# Fitting a nanobody to a bacterial DUF4160 protein

An aspartate sits in a loop of a bacterial DUF4160 domain-containing protein, its negative charge right beside a greasy isoleucine. Together with a strand and a glutamate-rich helix, this loop forms the site for a series of nanobody variants. All structures and binding effects here are computed, and none is measured.

Target: MVLGFNHNVRYRDEIFHVQTEDSGIDHPHFITLLFKGGVILCSKKTSYADILKTENLHAVVEELMKEQHKEMMRRLKSGEFDDRAFPSGKTL

Starting nanobody: DVQLVESGGGLVQAGGSLRLSCAASGFTFSDHNMYWGRQAPGKGREWVSGILPYSGLMYYASSVKGRFTISRDNAKNTLYLQMNNLKPEDTALYYCATNDGGGYTLFSELKYWGQGTQVTVSS

The predicted pose of the binder on its target:
């Protein structure tokens, strides 16, 4: 089991939270969630069941998680979630 | 169109070496996680190795650890697998593969596959 990643990200004067957690080898996947407040805007689940026998599994899973976590932050900052994050009527 | 074309397979004695190549076209090679897989006679496809696009992290199945080396040349859009100390159990059709995006994707869900190149290791 790899320790997770958590970051608060400021985007357009609001605070978002990105969280990535590994579920461990019994359920070999990790999940990245993007929150605004208590609301989940996006989730991405990635299975690693096919590489359980890799050498240095912990280090490999950690790197996969880092890449997905950073990509979620880039997706947010690119405006991918603006319609859901800032519904109709928001002008700022 | 995505194309993946493997080459470099052949017949080799146990203990020998081969270098496989995979020529890629139809996508931005440098942005993709790339994979090698193999299929032995009478068996399903088995993951062999992968290489991440940005970090360059190389990862291997335990059965090939220390004997096989994955690498990529982004300038030539080419993926490589150096296979050393080959064993009869390495006999298989070897494929390179990728998906639409550059992120990690479960091996059984990879969308694009080459035709494969045969590696036969005699004792």
């Amino acid at each position: 089991m790899v320790l997770g990643f958590n970051h608060n990200v400021r985007y357009r004067d609001e605070i978002f939270h990105v969280q990535t957690e590994d579920s461990g080898i019994d359920h070999p996947h990790f999940i990245t969630l993007l929150f605004k407040g208590g609301v989940i805007l996006c989730s991405k689940k990635t299975s690693y069941a096919d590489i359980l026998k890799t050498e240095n599994l912990h280090a490999v899973v950690e790197e996969l998680m880092k890449e997905q976590h950073k990509e979620m932050m880039r997706r947010l900052k690119s405006g991918e979630f603006d319609d859901r994050a800032f519904p109709s009527g928001k002008t700022l | 169109d995505v194309q993946l074309v493997e080459s470099g397979g052949g017949l080799v004695q146990a203990g020998g070496s081969l270098r496989l190549s995979c020529a890629a076209s139809g996508f931005t090679f440098s942005d993709h996680n790339m994979y090698w897989g193999r299929q032995a006679p009478g068996k399903g496809r088995e993951w062999v190795s992968g290489i991440l696009p940005y970090s360059g992290l190389m990862y291997y199945a335990s059965s090939v650890k220390g004997r096989f080396t994955i690498s990529r040349d982004n300038a030539k859009n080419t993926l490589y697998l150096q296979m050393n100390n080959l064993k009869p159990e390495d006999t298989a059709l070897y494929y390179c593969a990728t998906n639409d995006g550059g992120g990690y994707t479960l091996f059984s869900e990879l969308k694009y596959w080459g035709q494969g190149t045969q590696v036969t290791v005699s004792s």

Numbering runs sequentially along each chain and follows no antibody scheme. The nanobody's CDR3 loop covers that aspartate, D50, and the target's strand, while CDR2 lies along the helix from V60 to E67. The framework meets target I51, T54 and E55. Each round mutates the reference, meaning the best nanobody so far.

## CDR3 and the aspartate loop

Round 1 is F107K. The binder's F107 rests against target D50 and hydrogen-bonds to it through the backbone. The variant is one to drop, with weaker predicted binding. Lysine beside aspartate sounds attractive, but the complex has no reliable placement, so I can only infer that a flexible, charged chain is a poor substitute for the ring.

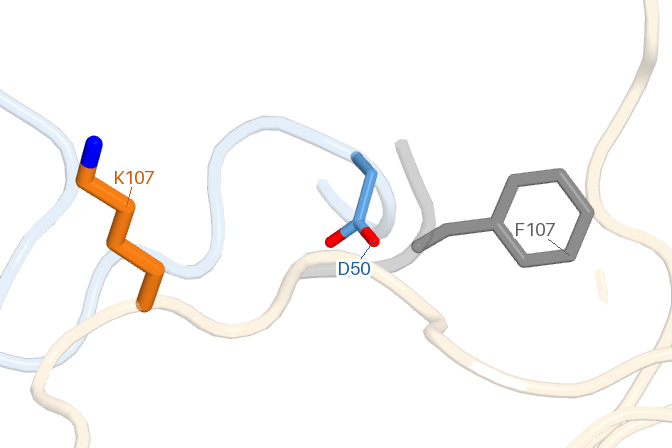
F107K overlaid on the reference pose near target D50, with the old side chain gray, the new one orange and target residues blue. Here and below, any dashes link polar atoms that lie close in one sampled model; only those that persist from model to model count as bonds in the text.

Round 2, Y104N+L106E, replaces a tyrosine that lies against target T46, I51 and L64 and a leucine that touches S47 and D50. Affinity is estimated to be lower than the reference's, and the pose is uncertain. Lost nonpolar surface and a new negative charge near D50 are both plausible causes.

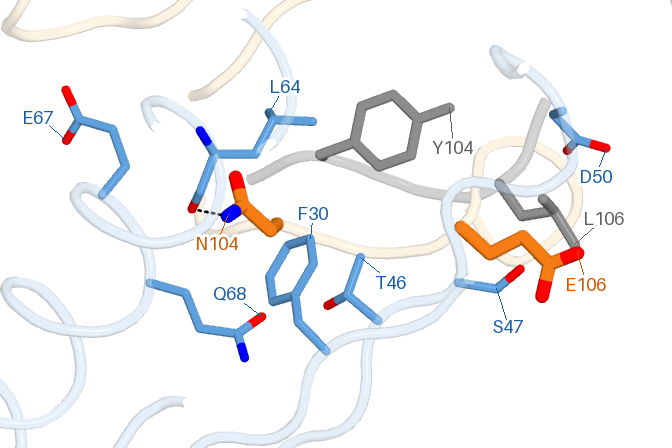
Y104N+L106E among target residues including T46, S47, D50 and L64.

Round 3, L106G, removes the side chain that meets target S47 and D50. My read of the prediction: probably no real difference. Glycine only grazes those residues, and binder Y60 loses its backbone hydrogen bond to target T54. The leucine apparently contributes little, though it stays in the reference.

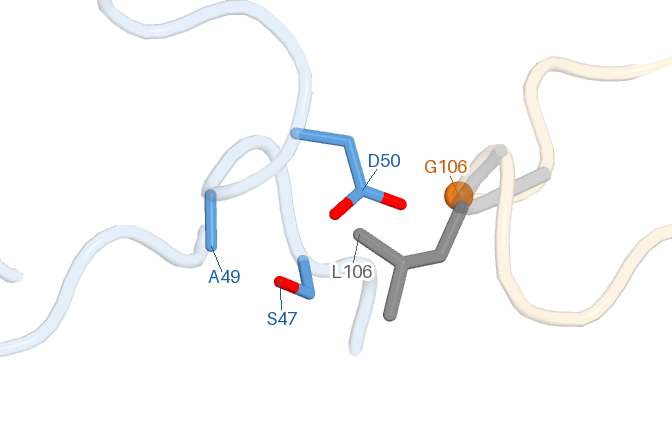
L106G beside target S47, A49 and D50.

Round 4, Y104L+F107N, exchanges the ring over target T46, I51 and L64 and the ring against D50. Modeling suggests that the binder loses affinity. No dependable pose emerges. Leucine keeps position 104 nonpolar, but the pair gives up both aromatic surfaces, and either loss could matter.

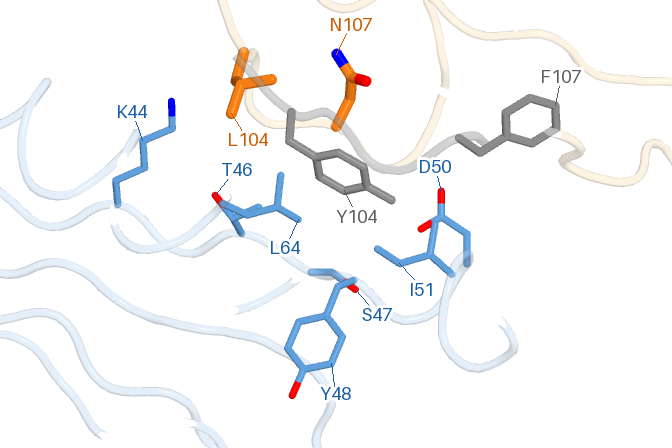
Y104L+F107N overlaid on the reference pose, with target residues including T46, D50, I51 and L64.

Round 5, Y104R, changes only the tyrosine that touches target T46, I51 and L64. Against the reference, predicted binding is equivalent. Arginine keeps those contacts, hydrogen-bonds to the S47 backbone and forms a salt bridge with D50. Elsewhere, binder Y54 gains a backbone hydrogen bond to target E67, while binder Y60 loses its bond to T54. A long stem with a polar tip seems able to stand in for tyrosine, without earning its place.

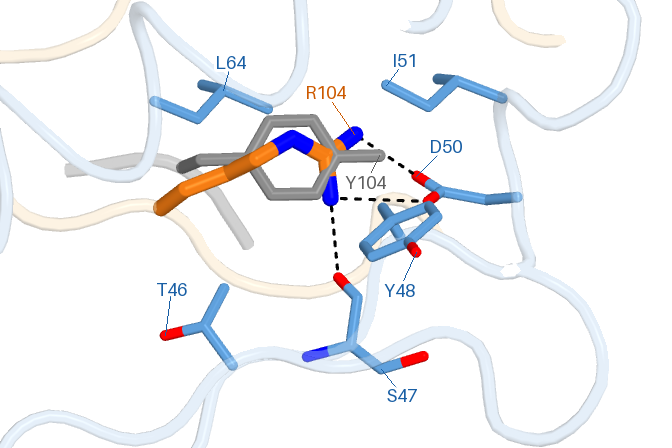
Y104R with target T46, S47, Y48, D50, I51 and L64.

## Around the loop and the start of the helix

Round 6, L57H+L106Y, alters a CDR2 leucine on target V60 and E63 and the CDR3 leucine on S47 and D50. This variant is dropped, as it is predicted to bind worse. Its placement is unclear. Polar histidine may suit V60 poorly, but the paired mutations prevent a firm assignment.

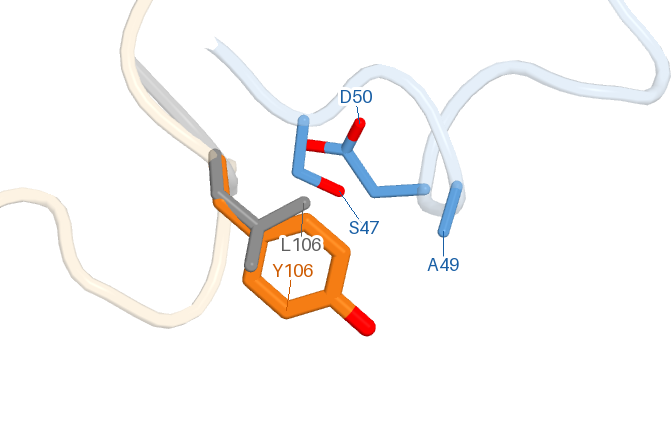
The L106Y mutation of this pair, near target S47, A49 and D50.

Round 7, T105Y, enlarges a residue with no consistent target contact. Estimated affinity stays close to the reference's. The tyrosine merely brushes target D50, which suggests that this position has little surface within reach. Threonine stays.

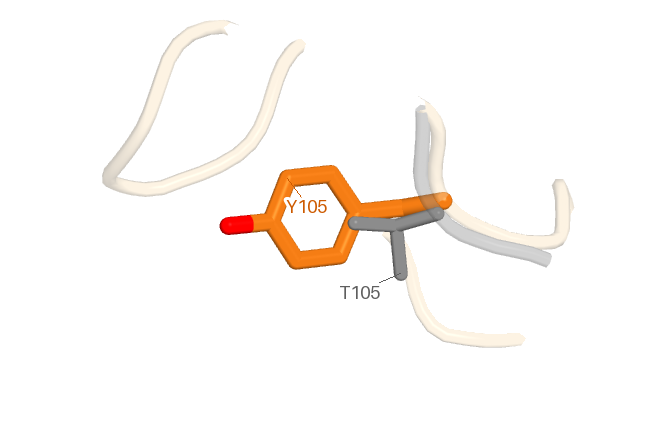
T105Y, with no target residue near enough to draw.

Round 8, F107Y, adds a hydroxyl to the ring beside target D50. I read the model as showing probably no change in affinity, so phenylalanine remains. Tyrosine preserves both the packing and the backbone hydrogen bond, and its hydroxyl appears to add nothing useful.

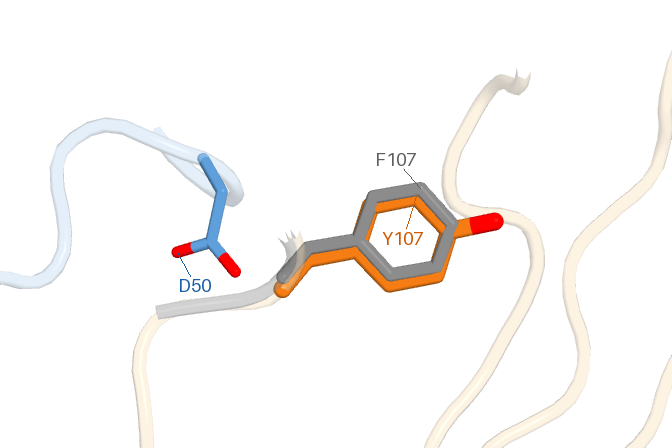
F107Y against target D50.

Round 9, L57F, puts an aromatic ring where leucine meets target V60 and E63. Modeling suggests that the binder gains affinity, and this variant becomes the reference. F57 touches the same residues, perhaps covering the valine and the glutamate's carbon stem more fully. Nearby adjustments may help too: binder Y54 gains a backbone hydrogen bond to target E67, and binder Y59 shifts from target I51 to L64.

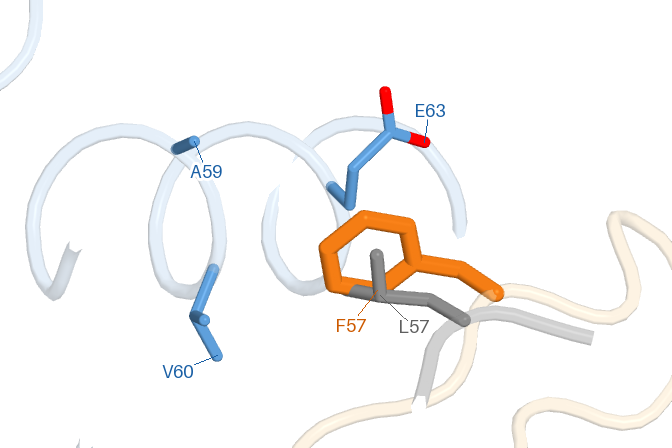
L57F beside target A59, V60 and E63.

## CDR2 and CDR3 across the site

Round 10, L52F, makes the same substitution at a leucine nestled against target E63, L64 and E67. Compared with the reference, computed binding is far worse. The model cannot place the complex with confidence. My inference is that leucine already fills this space and a rigid ring crowds the helix.

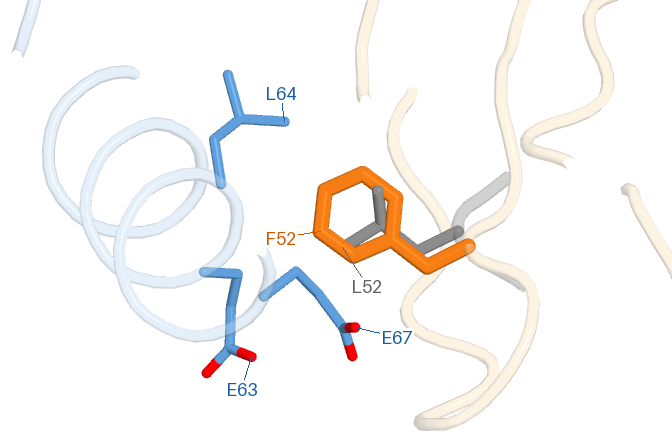
L52F with target E63, L64 and E67.

Round 11, Y54F, takes the hydroxyl off a residue that leans on target E67 and R74 and hydrogen-bonds to E67. The prediction is no gain, no loss. All those contacts survive, as makes sense for a bond made by the backbone. The hydroxyl looks dispensable, but the reference keeps it.

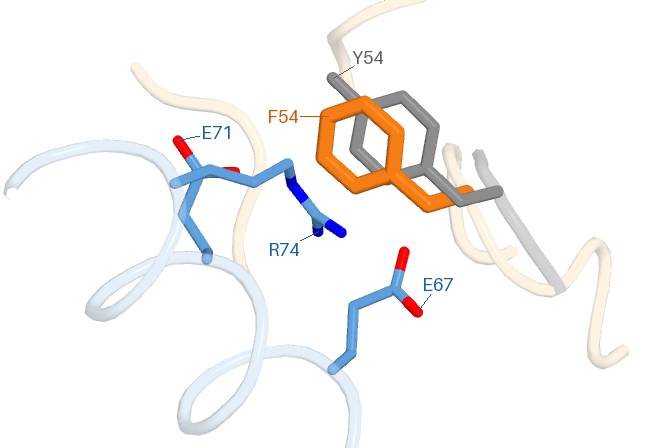
Y54F near target E67, E71 and R74.

Round 12, Y54M+F107R, replaces the ring on target E67 and R74 along with the ring on D50. Affinity is estimated to be far below the reference's, with no trustworthy pose. Trading flat surfaces for flexible chains may loosen both ends of the interface, though the share of each is unknown.

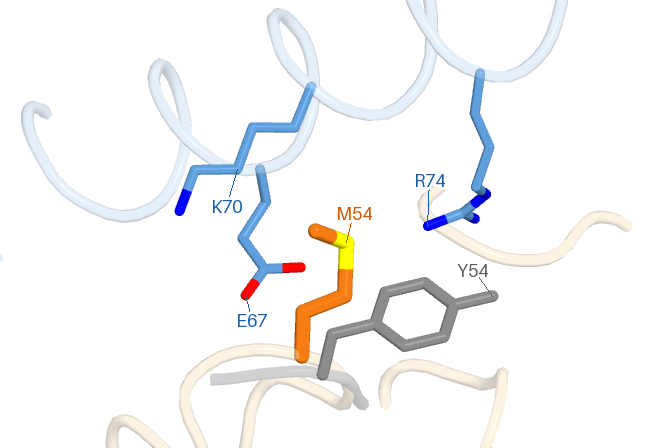
The Y54M mutation of this pair, with target E67, K70 and R74.

Round 13, P53A+G103S, changes a proline against target E67 and a glycine that skims E71. My read is a probable loss in modeled affinity. A53 has no lasting contact, and S103 only brushes target K44 and E71. Binder Y54 loses its packing and hydrogen bond with E67, and binder Y60 its bond to T54. Proline may hold CDR2 in shape, although this pair does not isolate it.

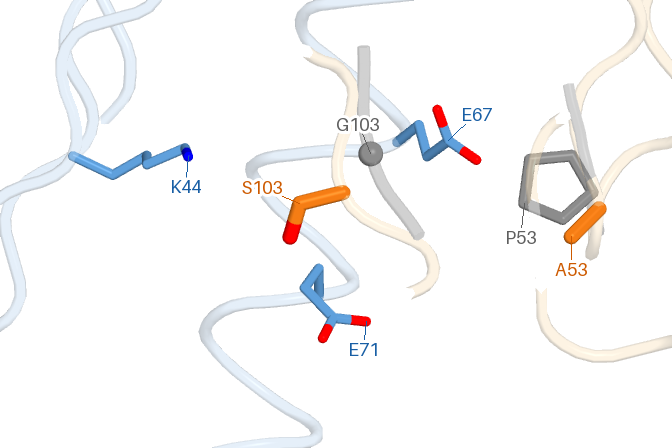
P53A+G103S with target K44, E67 and E71.

Round 14, F107N, puts a small amide in place of the ring on target D50. Modeling suggests that affinity falls, and the pose is unresolved. Asparagine has the same backbone available for hydrogen bonding, so the side chain probably matters. With lysine also unfavorable and tyrosine tolerated, position 107 appears to prefer an aromatic ring.

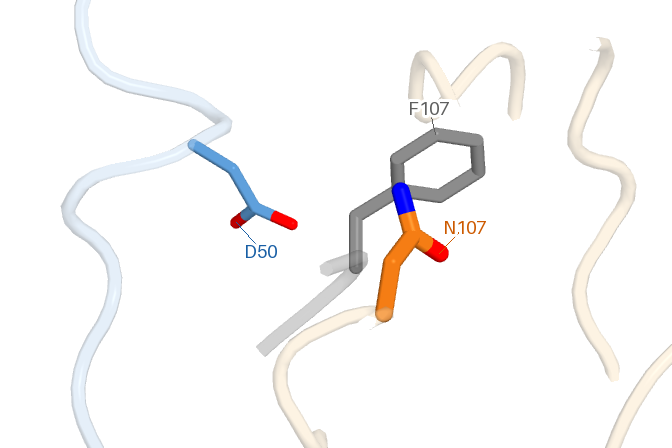
F107N next to target D50.

## The helix face and the neighboring strand

Round 15, G103S+L106Y, changes the glycine near target E71 and the leucine now lying along S47, Y48, A49 and D50. Against the reference, predicted binding is better, and both mutations carry forward. S103 sits against target Q68 and hydrogen-bonds to E71, as does the backbone of binder G102. Y106 covers S47, A49 and D50. Backbone bonds from binder Y54 to E67 and binder S108 to D50 disappear.

The new bonds to the glutamate and the broader ring plausibly outweigh those losses. Each mutation has already appeared in an unfavorable pair, so context matters, and neither can take sole credit.

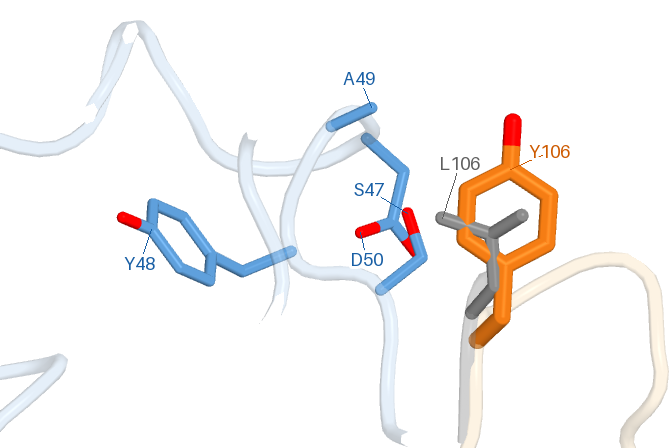
The L106Y mutation of this pair, with target S47, Y48, A49 and D50.

Round 16, G101L, adds a branched side chain where glycine makes only glancing contact with target E71. It is a drop, predicted to bind far worse. No convincing pose is available to explain why. CDR3 may need glycine's small size or its unusual backbone freedom here.

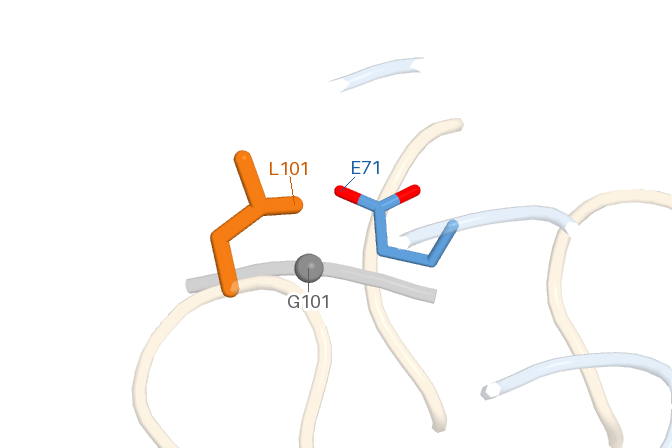
G101L near target E71.

Round 17, Y104F, removes the hydroxyl from a tyrosine that now contacts target T46, D50, I51 and L64 and hydrogen-bonds to D50. Estimated affinity is far lower than the reference's. The placement becomes uncertain, but phenylalanine cannot supply that side-chain bond. A donor for D50 therefore looks important, which also fits arginine's tolerance in the starting design. The same mutation is neutral at binder position 54, where the hydrogen bond comes from the backbone.

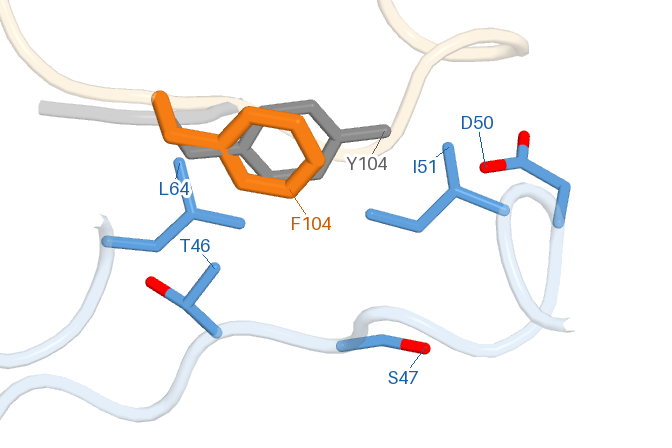
Y104F among target T46, S47, D50, I51 and L64.

Round 18, N33F, changes a CDR1 asparagine that has no stable contact with the target. I read the prediction as a probable gain in affinity, and the variant becomes the reference. F33 reaches target L64, and binder W47 gains a hydrogen bond to the D50 backbone. Binder L52 loses contact with target E67, binder Y59 leaves L64, and binder S62 loses a bond to the target's K53 backbone. Covering a nonpolar leucine with a ring seems worth that rearrangement.

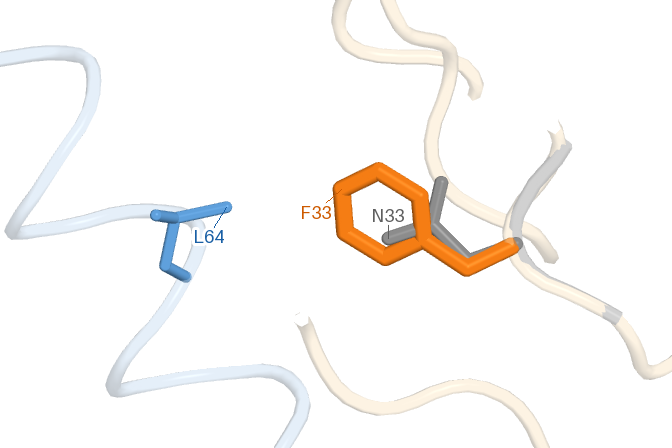
N33F beside target L64.

Round 19, G101E, puts an acid at the glycine on the fringe of target E71. Modeling suggests that the binder loses affinity, so glycine stays. E101 forms a salt bridge with target K44, and binder F33 picks up contact with E67, but binder G102 and S103 both lose their hydrogen bonds to E71. As with leucine, a side chain here may disturb the loop, at a cost the salt bridge does not repay.

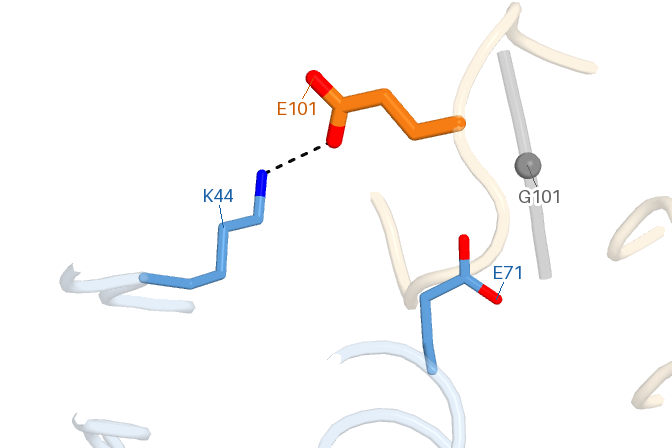
G101E with target K44 and E71.

## The whole interface

The best design carries N33F+L57F+G103S+L106Y. Its predicted binding is far better than the starting nanobody's, and its interface is modeled with confidence.

Final nanobody: DVQLVESGGGLVQAGGSLRLSCAASGFTFSDHFMYWGRQAPGKGREWVSGILPYSGFMYYASSVKGRFTISRDNAKNTLYLQMNNLKPEDTALYYCATNDGGSYTYFSELKYWGQGTQVTVSS

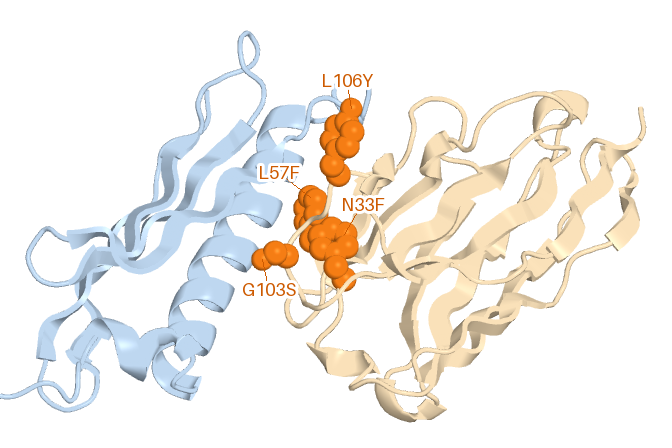
The final complex, with the target pale blue, the binder pale orange and side chains that differ from the start shown as orange spheres.

Around the target's D50 loop, the predictions favor an aromatic ring at binder position 107 and, at 104, a side chain that covers T46, I51 and L64 while offering D50 a hydrogen bond. Binder positions 105 and 106 look more forgiving. Framework residues W47, Y60 and K65 hold the rest of that target loop, including a salt bridge from K65 to E55, though no round tests them.

Along the helix, the predictions favor phenylalanine at binder position 57 over target V60, and phenylalanine at 33 with leucine at 52 over L64. Binder P53 and a ring at 54 are worth retaining against E67, although the evidence against replacing them comes from paired mutations. Near target E71, the favored arrangement is glycine at binder position 101 and serine at 103, the latter accompanied by tyrosine at 106.

The binder changes to avoid are phenylalanine at 52, bulky or acidic side chains at 101, nonaromatic polar residues at 107 and loss of the polar tip at 104. Charge pairing alone is a poor guide on this acidic surface: the predictions favor well-fitted nonpolar contact that preserves the hydrogen bonds to target D50 and E71.